The target is the Kringle domain of mouse Kremen protein 2: ECFQVNGADYRGHQNYTGPRGAGRPCLFWDQTQQHSYSSASDPQGRWGLGAHNFCRNPDGDVQPWCYVAETEEGIYWRYCDIPTC

The starting antibody Fv, with VH and VL each numbered sequentially: VH: EVQLVQSGAEVKKPGASVKVSCKASGYNFTLSDIHWVRQAPGQGLEWIGYINPDSGSTTYARKFQGRVTMTADTSTSTVYMELSSLRSEDTAVYYCARTRLQADGPFRYWGQGTLVTVSS VL: DVQVTQSPSSLSASVGDRVTITCRSSQSVSEIYGNYLLSWYLHKPGKAPQLLIYEASTRASGVPDRFSGSGSGTDFTLTISSLQPEDFATYYCQQTDGGIVTFGQGTKVEIK

Modelled complex:
């Protein structure tokens, strides 16, 4: 449940932006109306995305993140505060 | 690693069209919008528009309405920007850029740029 | 349409100088969860723009702490506390409103 580098390989189950339920709850990767994850575009599951709302780093950023809100004006993200080893 | 690789330089005559490609890799292509920004010689950065590669939905700056078309091909992870009825003032370096948020606009990843020259 | 104006349009400075660039929007910059949708970029000829600051004051990853952003409403400032040789470039602010992006006209920082 921790990561060592930029968290690109993180596969833990933190689904809030902070540890132990602190911060904001993450939206499900495959259930947003904008930027929804589709397994068709990634059948190998290379980025750890799927039918879940766990923090992930699918785009080479400095740490895992998730979407936290979606409105008609856009979709919003925040970094996840995940303990490092 | 996230990369945006654009097609090579183009030379066009006034009245022609140009189609610039932007191939994305290193991330799930449908996770973010692709924006296009240009810079003419001696000028500042100018936003052209964006495409949501999942839905194909586009938004264009008013200046480019009617002359620009953006498309996406999810099978090749490539976005295209086509600008028609070219004029000399369309000479510029064209960049694709990626944002995580459609409305926020912080462009963290940029293509290398494509020079389009419009001359008679 | 939102208008965004930077001041100054250009400036000359020496290594070690404190540099301040302002960005003024014709209307209050949009906020999401209390954070302004206002970013700053560095741009050198032949290279893609580089994100420096987003949400008005948050440094992007890897950006030196000599760069800082501040401001609210319509008035925003980028400060370089001690100019370095690699900082001679053109700087742009950028705002977003309803998915529409506007860049300032740019501020060229030149060696004195």
């Amino acid at each position: 449940e921790c990561f060592q580098v930029n968290g690109a390989d993180y596969r833990g189950h933190q689904n809030y932006t902070g540890p132990r339920g602190a911060g904001r709850p993450c939206l499900f990767w495959d259930q947003t109306q904008q930027h929804s994850y589709s397994s068709a575009s990634d059948p190998q599951g290379r980025w750890g995305l799927g039918a879940h709302n766990f923090c992930r780093n699918p785009d080479g950023d400095v740490q895992p993140w998730c979407y936290v809100a979606e409105t008609e004006e856009g979709i919003y993200w925040r970094y996840c505060d995940i303990p490092t080893c | 690693e996230v990369q945006l690789v654009q097609s090579g330089a183009e030379v066009k005559k006034p009245g022609a069209s140009v189609k610039v490609s932007c191939k994305a890799s290193g991330y799930n292509f449908t996770l973010s919008d692709i924006h296009w920004v240009r810079q003419a010689p001696g000028q500042g950065l100018e936003w052209i528009g964006y495409i949501n590669p999942d839905s194909g939905s586009t938004t264009y700056a008013r200046k480019f309405q009617g002359r620009v078309t953006m498309t996406a091909d999810t099978s090749t992870s490539t976005v295209y920007m086509e600008l028609s009825s070219l004029r000399s003032e369309d000479t510029a370096v064209y960049y694709c850029a990626r944002t995580r948020l459609q409305a926020d606009g912080p462009f963290r990843y940029w293509g290398q740029g494509t020079l389009v020259t419009v001359s008679s | 349409d939102v208008q965004v104006t930077q001041s100054p349009s250009s400036l000359s400075a020496s290594v070690g100088d404190r540099v301040t660039i302002t960005c003024r929007s014709s209307q209050s910059v949009s906020e999401i969860y209390g954070n302004y949708l206002l970013s700053w970029y560095l741009h050198k000829p032949g290279k893609a723009p580089q994100l420096l600051i987003y949400e008005a004051s948050t440094r992007a990853s890897g950006v030196p702490d000599r760069f800082s952003g501040s401001g609210s409403g319509t008035d925003f400032t980028l400060t370089i506390s001690s100019l370095q040789p690699e900082d001679f470039a053109t700087y742009y602010c950028q705002q977003t409103d309803g998915g529409i992006v506007t860049f300032g006209q740019g501020t060229k920082v030149e060696i004195k």

All structures and binding effects here are computed, and only experiments could confirm them.

The first mutant is VH L31G+D33S+A103K. VH Leu31 rests on target Pro58 and hydrogen-bonds through its backbone to target Tyr67, VH Asp33 hydrogen-bonds to target His35, and VH Ala103 has no stable partner. With these substitutions, predicted affinity falls, and the starting design remains the current lead. No reliable pose emerges, though glycine may cost packing and loosen the loop.

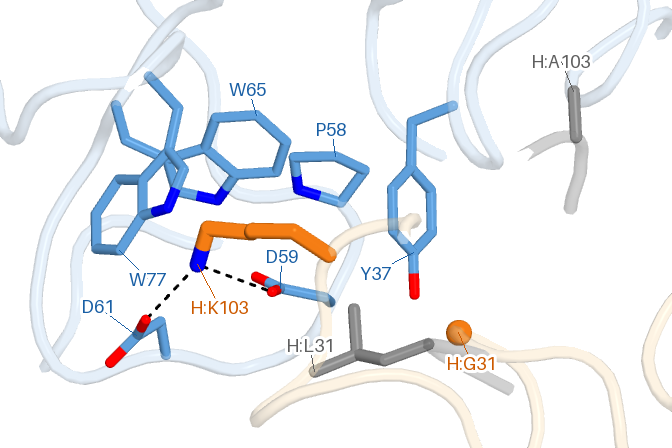
VH L31G+A103K, with old side chains in gray overlaid on the new pose in orange, and target residues including Pro58, Asp59 and Asp61 in blue. These views use one predicted model apiece and draw its polar contacts as dashes; the text follows the consensus of the predictions, so the two can differ.

VH A103S alone changes that free-standing CDR-H3 alanine. The model says the interface is left intact. VH Ser103 finds no lasting partner either, and contacts gained and lost elsewhere appear to balance. The substitution is not kept.

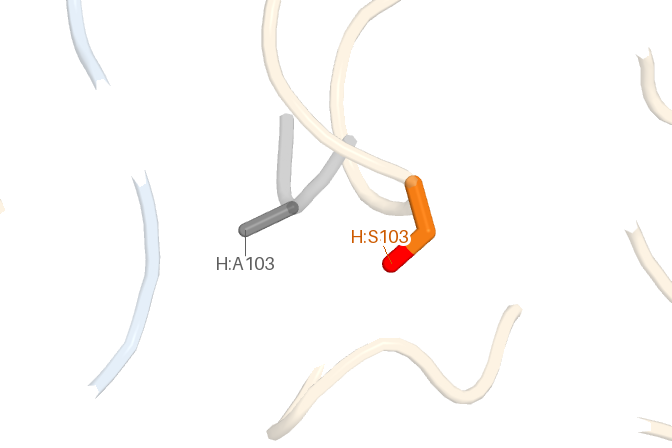
VH A103S, with no target residue near enough to draw.

VH S32Y replaces a CDR-H1 serine that grazes target His35. The variant shows poorer predicted binding and is dropped. Its placement is uncertain, but the ring may be too bulky here.

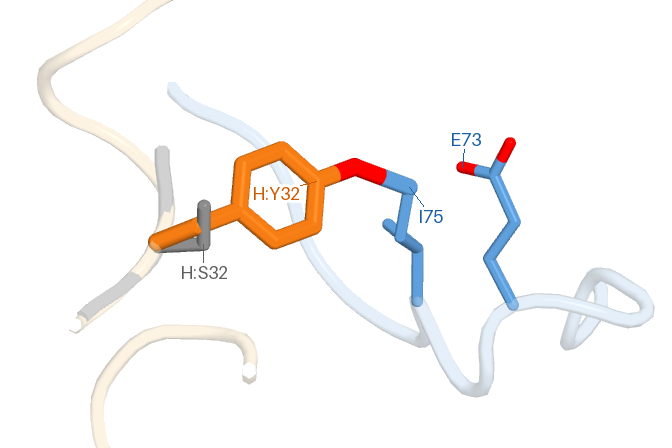
VH S32Y with target Glu73 and Ile75.

Next is VH Y27F+R108H with VL Y33W. VH Tyr27 lies against target Asp59, and VL Tyr33 against target Arg24 and Ala69. VH Arg108 meets the target through a salt bridge to Asp61, packing on Trp77 and a hydrogen bond to Tyr79. With these substitutions in place, modelled binding is weaker than for the current lead. Lacking a dependable pose, the loss cannot be traced to any one of them.

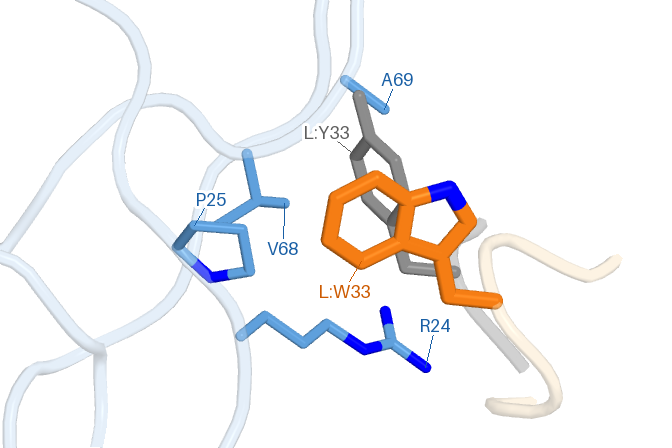
VL Y33W with target Arg24, Pro25, Val68 and Ala69.

VH T30D+D33Y+Q102V changes two residues that hydrogen-bond to target His35, Thr30 doing so through its backbone, and a glutamine that brushes target Gln34. It leaves the predicted hold looser than the current lead's. The pose is unresolved, so contacts offer no explanation.

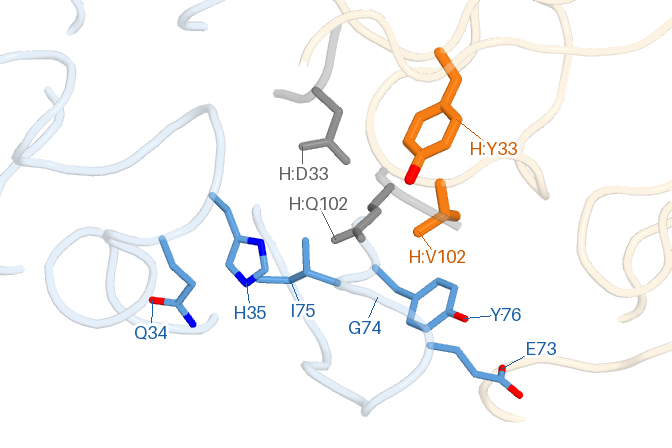
VH D33Y+Q102V with target Gln34, His35 and Glu73 through Tyr76.

VH S32Y+D54N+R108K alters the serine near target His35, an aspartate with no regular contact, and the arginine paired with target Asp61. Computed affinity falls, and the binder cannot be placed with confidence. VH S32Y was unfavorable alone and may be enough to account for this.

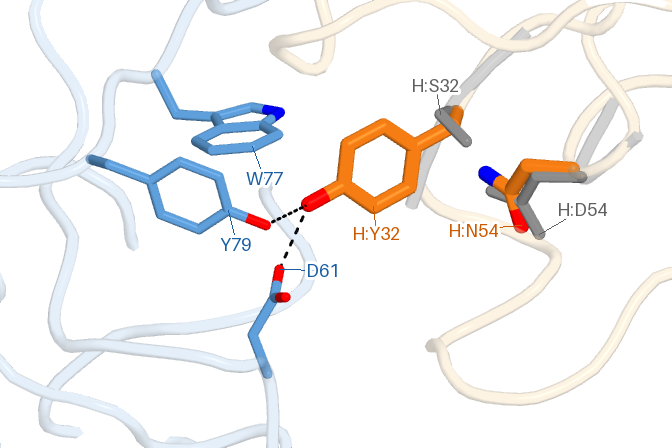
VH S32Y+D54N with target Asp61, Trp77 and Tyr79.

VH T30D+R108F with VL I100P changes the VH partners of target His35 and Asp61, plus a CDR-L3 isoleucine without steady contacts. The model says the interface weakens, and it offers no trustworthy pose. Adding an acid while removing a positive charge may suit this acidic site poorly.

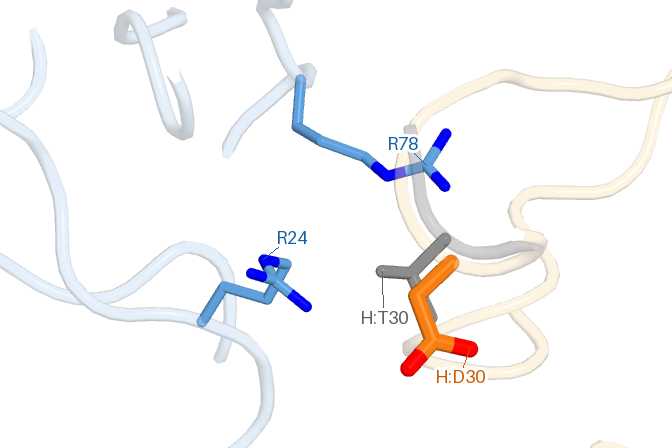
VH T30D with target Arg24 and Arg78.

VH D33S by itself replaces the aspartate hydrogen-bonded to target His35. The variant shows essentially unchanged predicted binding and is not kept. Although its pose is uncertain, the result suggests that the aspartate is dispensable and that the first mutant suffered from its other substitutions.

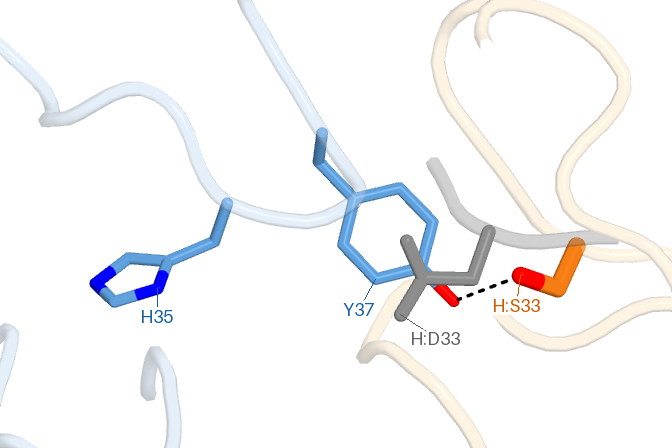
VH D33S with target His35 and Tyr37.

VH S32Q puts a longer polar side chain where serine skims target His35. With it in place, binding is expected to be weaker than for the current lead. No clear pose is found; glutamine, like tyrosine, may be hard to accommodate in this design.

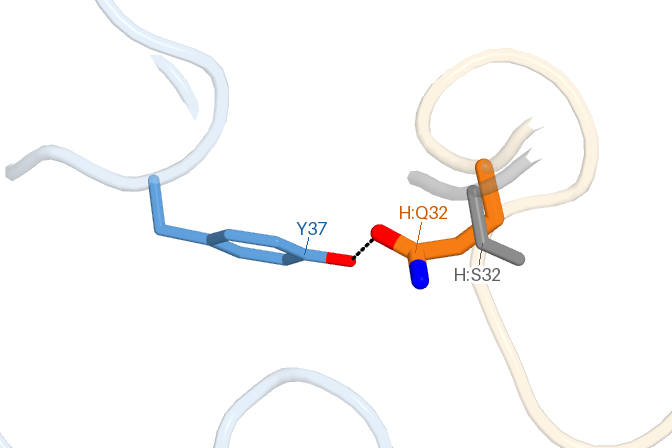
VH S32Q with target Tyr37.

VH P106F replaces a CDR-H3 proline that has no consistent target contact. It leaves the modelled hold looser than the current lead's. The new contacts are uncertain, but proline restricts the backbone and may help shape this loop.

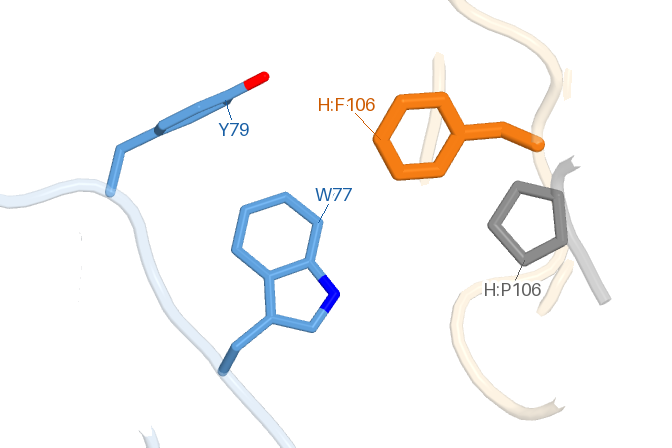
VH P106F with target Trp77 and Tyr79.

VH N28L+R100Y+L101K spans two loops. VH Asn28 rests on target Trp47, and VH Leu101 on target Tyr67 and Ile75. VH Arg100 forms salt bridges with target Asp59 and Asp61 while lying against Trp65 and Trp77. With these substitutions, predicted affinity rises, and the mutant becomes the current lead.

VH Lys101 takes over both salt bridges and both tryptophan contacts, and its backbone hydrogen-bonds to target Tyr67. Such a pocket suits lysine, with acids for its charged tip and rings for its hydrocarbon stem. VH Tyr100 hydrogen-bonds to target Asp61 and Tyr79 and leans on Trp77. VH Leu28 nestles among target Tyr37, Asp42 and Trp47, with a backbone hydrogen bond to Pro58. Either loop could supply the gain.

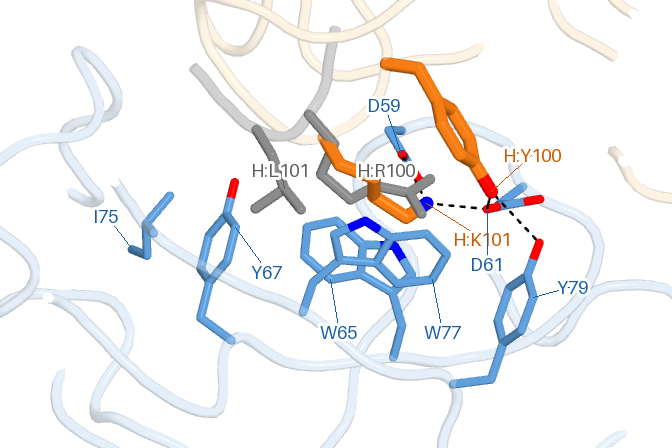
VH R100Y+L101K with target residues including Asp59, Asp61, Trp65, Trp77 and Tyr79.

VH Y100R+K101L+A103S restores the original pair at that acidic pocket and changes an alanine now grazing target His35. The model says the interface stays about as strong, so the current lead stands. The pose shifts: VH Arg100 regains both salt bridges, VH Leu101 lies on target Tyr67 and Ile75 through Trp77, and VH Ser103 reaches target Glu73 and Tyr76. Either cation seems to serve. This points to the retained VH N28L as a source of the earlier gain, although the serine may also compensate.

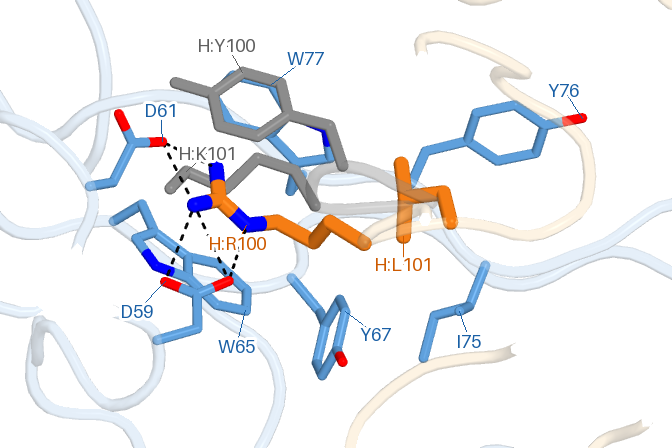
VH Y100R+K101L with target residues including Asp59, Asp61, Tyr67 and Trp77.

VH D33Y replaces an aspartate that has no steady partner in the current lead. The variant shows about the same predicted binding and is not kept. The ring settles against target His35, but VH Leu28 loses target Asp42 and VH Arg108 loses its salt bridge, perhaps cancelling any benefit.

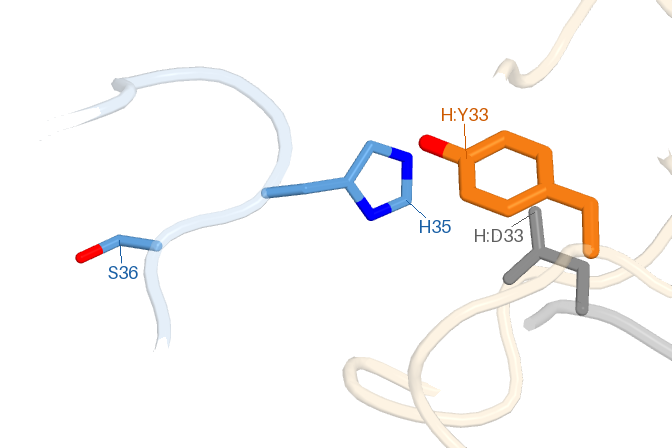
VH D33Y with target His35 and Ser36.

VH Y100W+R108Q with VL Y33F changes two VH partners of target Asp61 and the VL ring lying on target Ala69, Thr71 and Tyr76. With these in place, computed binding is slightly weaker than for the current lead. VH Trp100 still hydrogen-bonds to target Asp61 but no longer to Tyr79, and VH Gln108 makes no stable contact. VL Phe33 extends onto target Gly74 and Ile75, which may not quite repay the lost polar interactions.

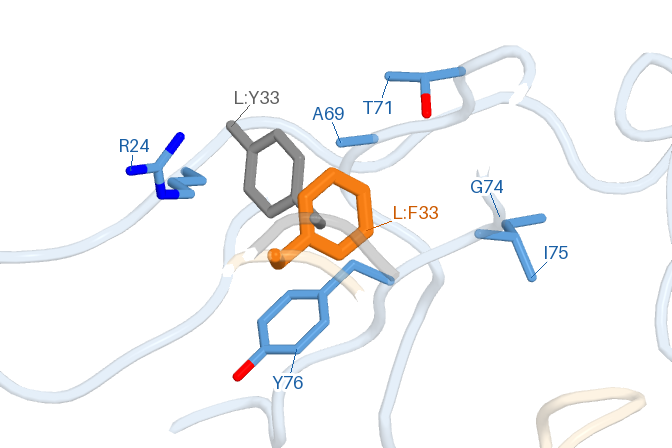
VL Y33F with target residues including Ala69, Thr71 and Tyr76.

In VH L31V+D54T+R108H, the outgoing leucine rests on target Pro58 and Asp59, the aspartate hydrogen-bonds to target Ser41, and the arginine pairs with target Asp61. The mutant leaves the predicted hold looser than the current lead's. VH Val31 trades target Pro58 for Tyr37, VH Thr54 loses the hydrogen bond, and VH His108 finds no partner. Any of these could contribute.

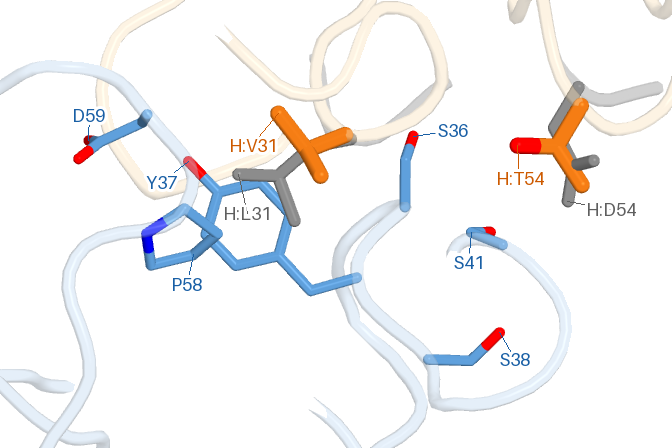
VH L31V+D54T with target residues including Tyr37, Ser41, Pro58 and Asp59.

VH T30L comes with VL E31R+E55F. VH Thr30 only brushes target Ser41, VL Glu31 skims target Glu73, and VL Glu55 has no regular contact in the current lead. Predicted affinity falls sharply. No credible pose remains, and the faint original contacts do not explain so large a loss.

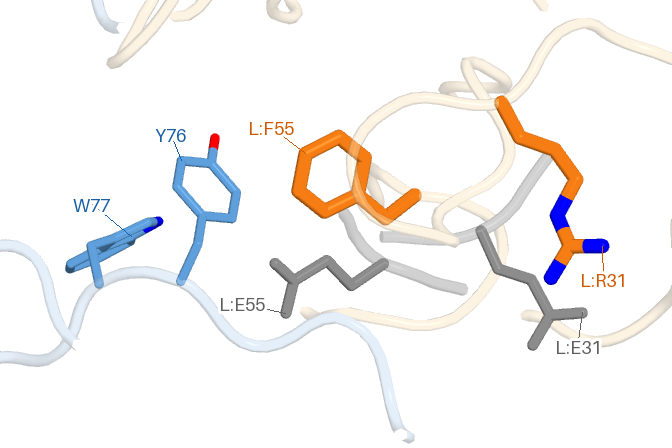
VL E31R+E55F with target Tyr76 and Trp77.

VH L28M+N52H with VL Y33D changes the leucine beside target Trp47, an asparagine without stable contacts, and the tyrosine on target Ala69, Thr71 and Tyr76. The model says the interface weakens. VH Met28 loses target Asp42, VH His52 stays unengaged, and VL Asp33 forms salt bridges with target Arg24 and Arg78. The new charge pairs may be worth less than the packing given up, since charged groups must shed water to meet.

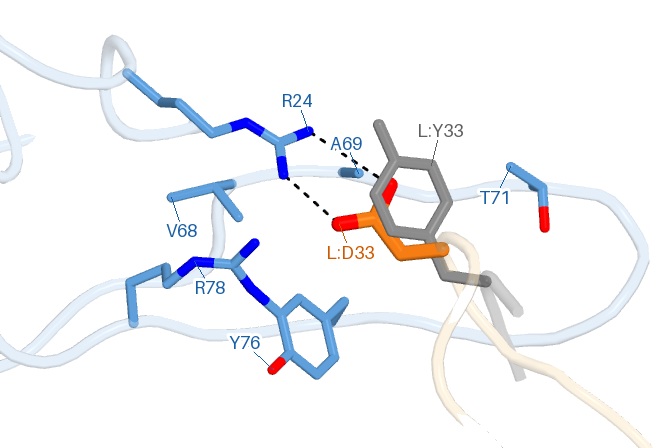
VL Y33D with target residues including Arg24, Ala69, Tyr76 and Arg78.

VH S32L replaces a serine that now has no lasting target contact. The variant shows better predicted binding and becomes the current lead. VH Leu32 only grazes target His35, Ser36 and Asp59, while VH Arg98 regains a salt bridge to target Asp59 and VH Arg108 loses its bridge to Asp61. The benefit may be indirect, with a moderate nonpolar side chain settling the loops. Tyrosine and glutamine were tested on the starting design, so their poorer showing could reflect either chemistry or context.

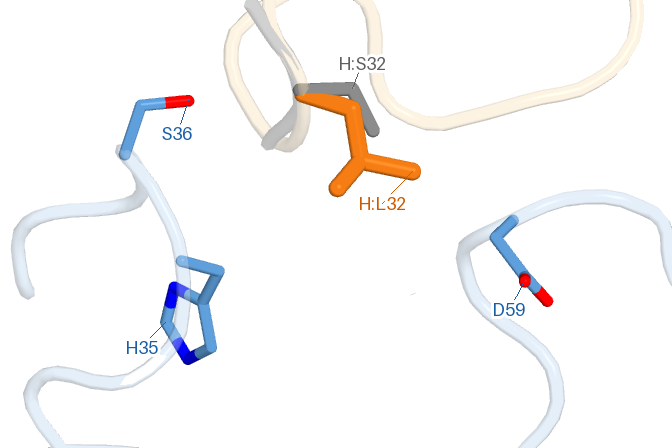
VH S32L with target His35, Ser36 and Asp59.

VH D33Y+D54N comes with VL I100L. VH Asp33 brushes target Ser36, VH Asp54 hydrogen-bonds to target Ser41, and VL Ile100 has no steady partner. The mutant leaves the modelled hold tighter than the current lead's and replaces it. VH Tyr33 rests on target His35, VH Asn54 gives up the hydrogen bond, and VL Leu100 remains unengaged. Elsewhere, VH Leu28 reaches target Leu49 and VH Gln102 reaches target Trp77. Added packing may explain the gain, but VH D33Y alone was neutral earlier, so no single substitution can be credited.

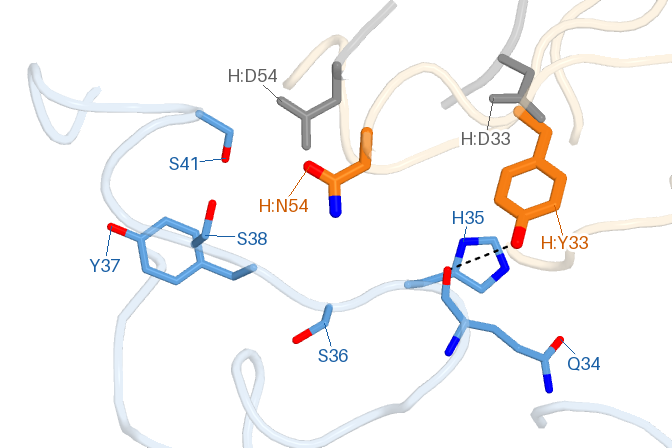
VH D33Y+D54N with target residues including His35, Ser36 and Ser41.

This mutant is the best overall, carrying VH N28L+S32L+D33Y+D54N+R100Y+L101K and VL I100L. It is predicted to bind far better than the starting design, with moderate confidence in the modelled interface.

Its sequence is: VH: EVQLVQSGAEVKKPGASVKVSCKASGYLFTLLYIHWVRQAPGQGLEWIGYINPNSGSTTYARKFQGRVTMTADTSTSTVYMELSSLRSEDTAVYYCARTYKQADGPFRYWGQGTLVTVSS VL: DVQVTQSPSSLSASVGDRVTITCRSSQSVSEIYGNYLLSWYLHKPGKAPQLLIYEASTRASGVPDRFSGSGSGTDFTLTISSLQPEDFATYYCQQTDGGLVTFGQGTKVEIK

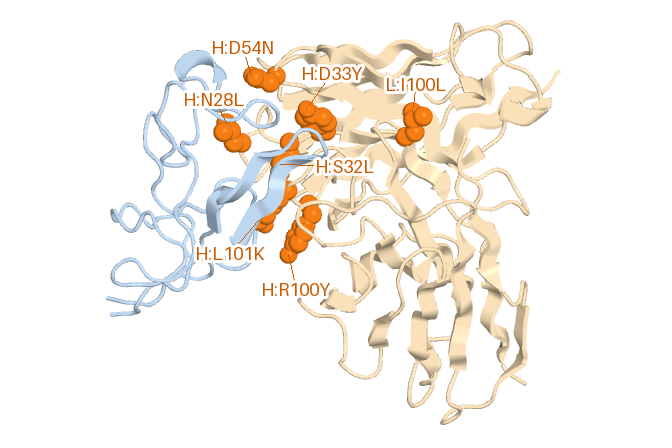
The final complex, with the target pale blue, the binder pale orange and side chains that differ from the start as orange spheres.

The predictions favor a long, positively charged side chain in the target pocket formed by Asp59, Asp61, Trp65 and Trp77. VH Lys101 fills it, flanked by VH Tyr100 and Arg98, though arginine at VH 100 appears to serve too. In CDR-H1, they favor leucine at VH 28 against target Trp47 and leucine at VH 32, with VH Leu31 on target Pro58 and room for VH Tyr33 on target His35. The best design also keeps an aromatic ring at VL 33 over target Ala69 and Tyr76.

Substitutions to avoid, at least in the starting background, are tyrosine or glutamine at VH 32 and phenylalanine for VH Pro106. Shrinking VH Leu31 or replacing VH Thr30, VH Arg108 or VL Tyr33 also calls for caution: every such mutant has weaker predicted binding, although each carries other substitutions as well.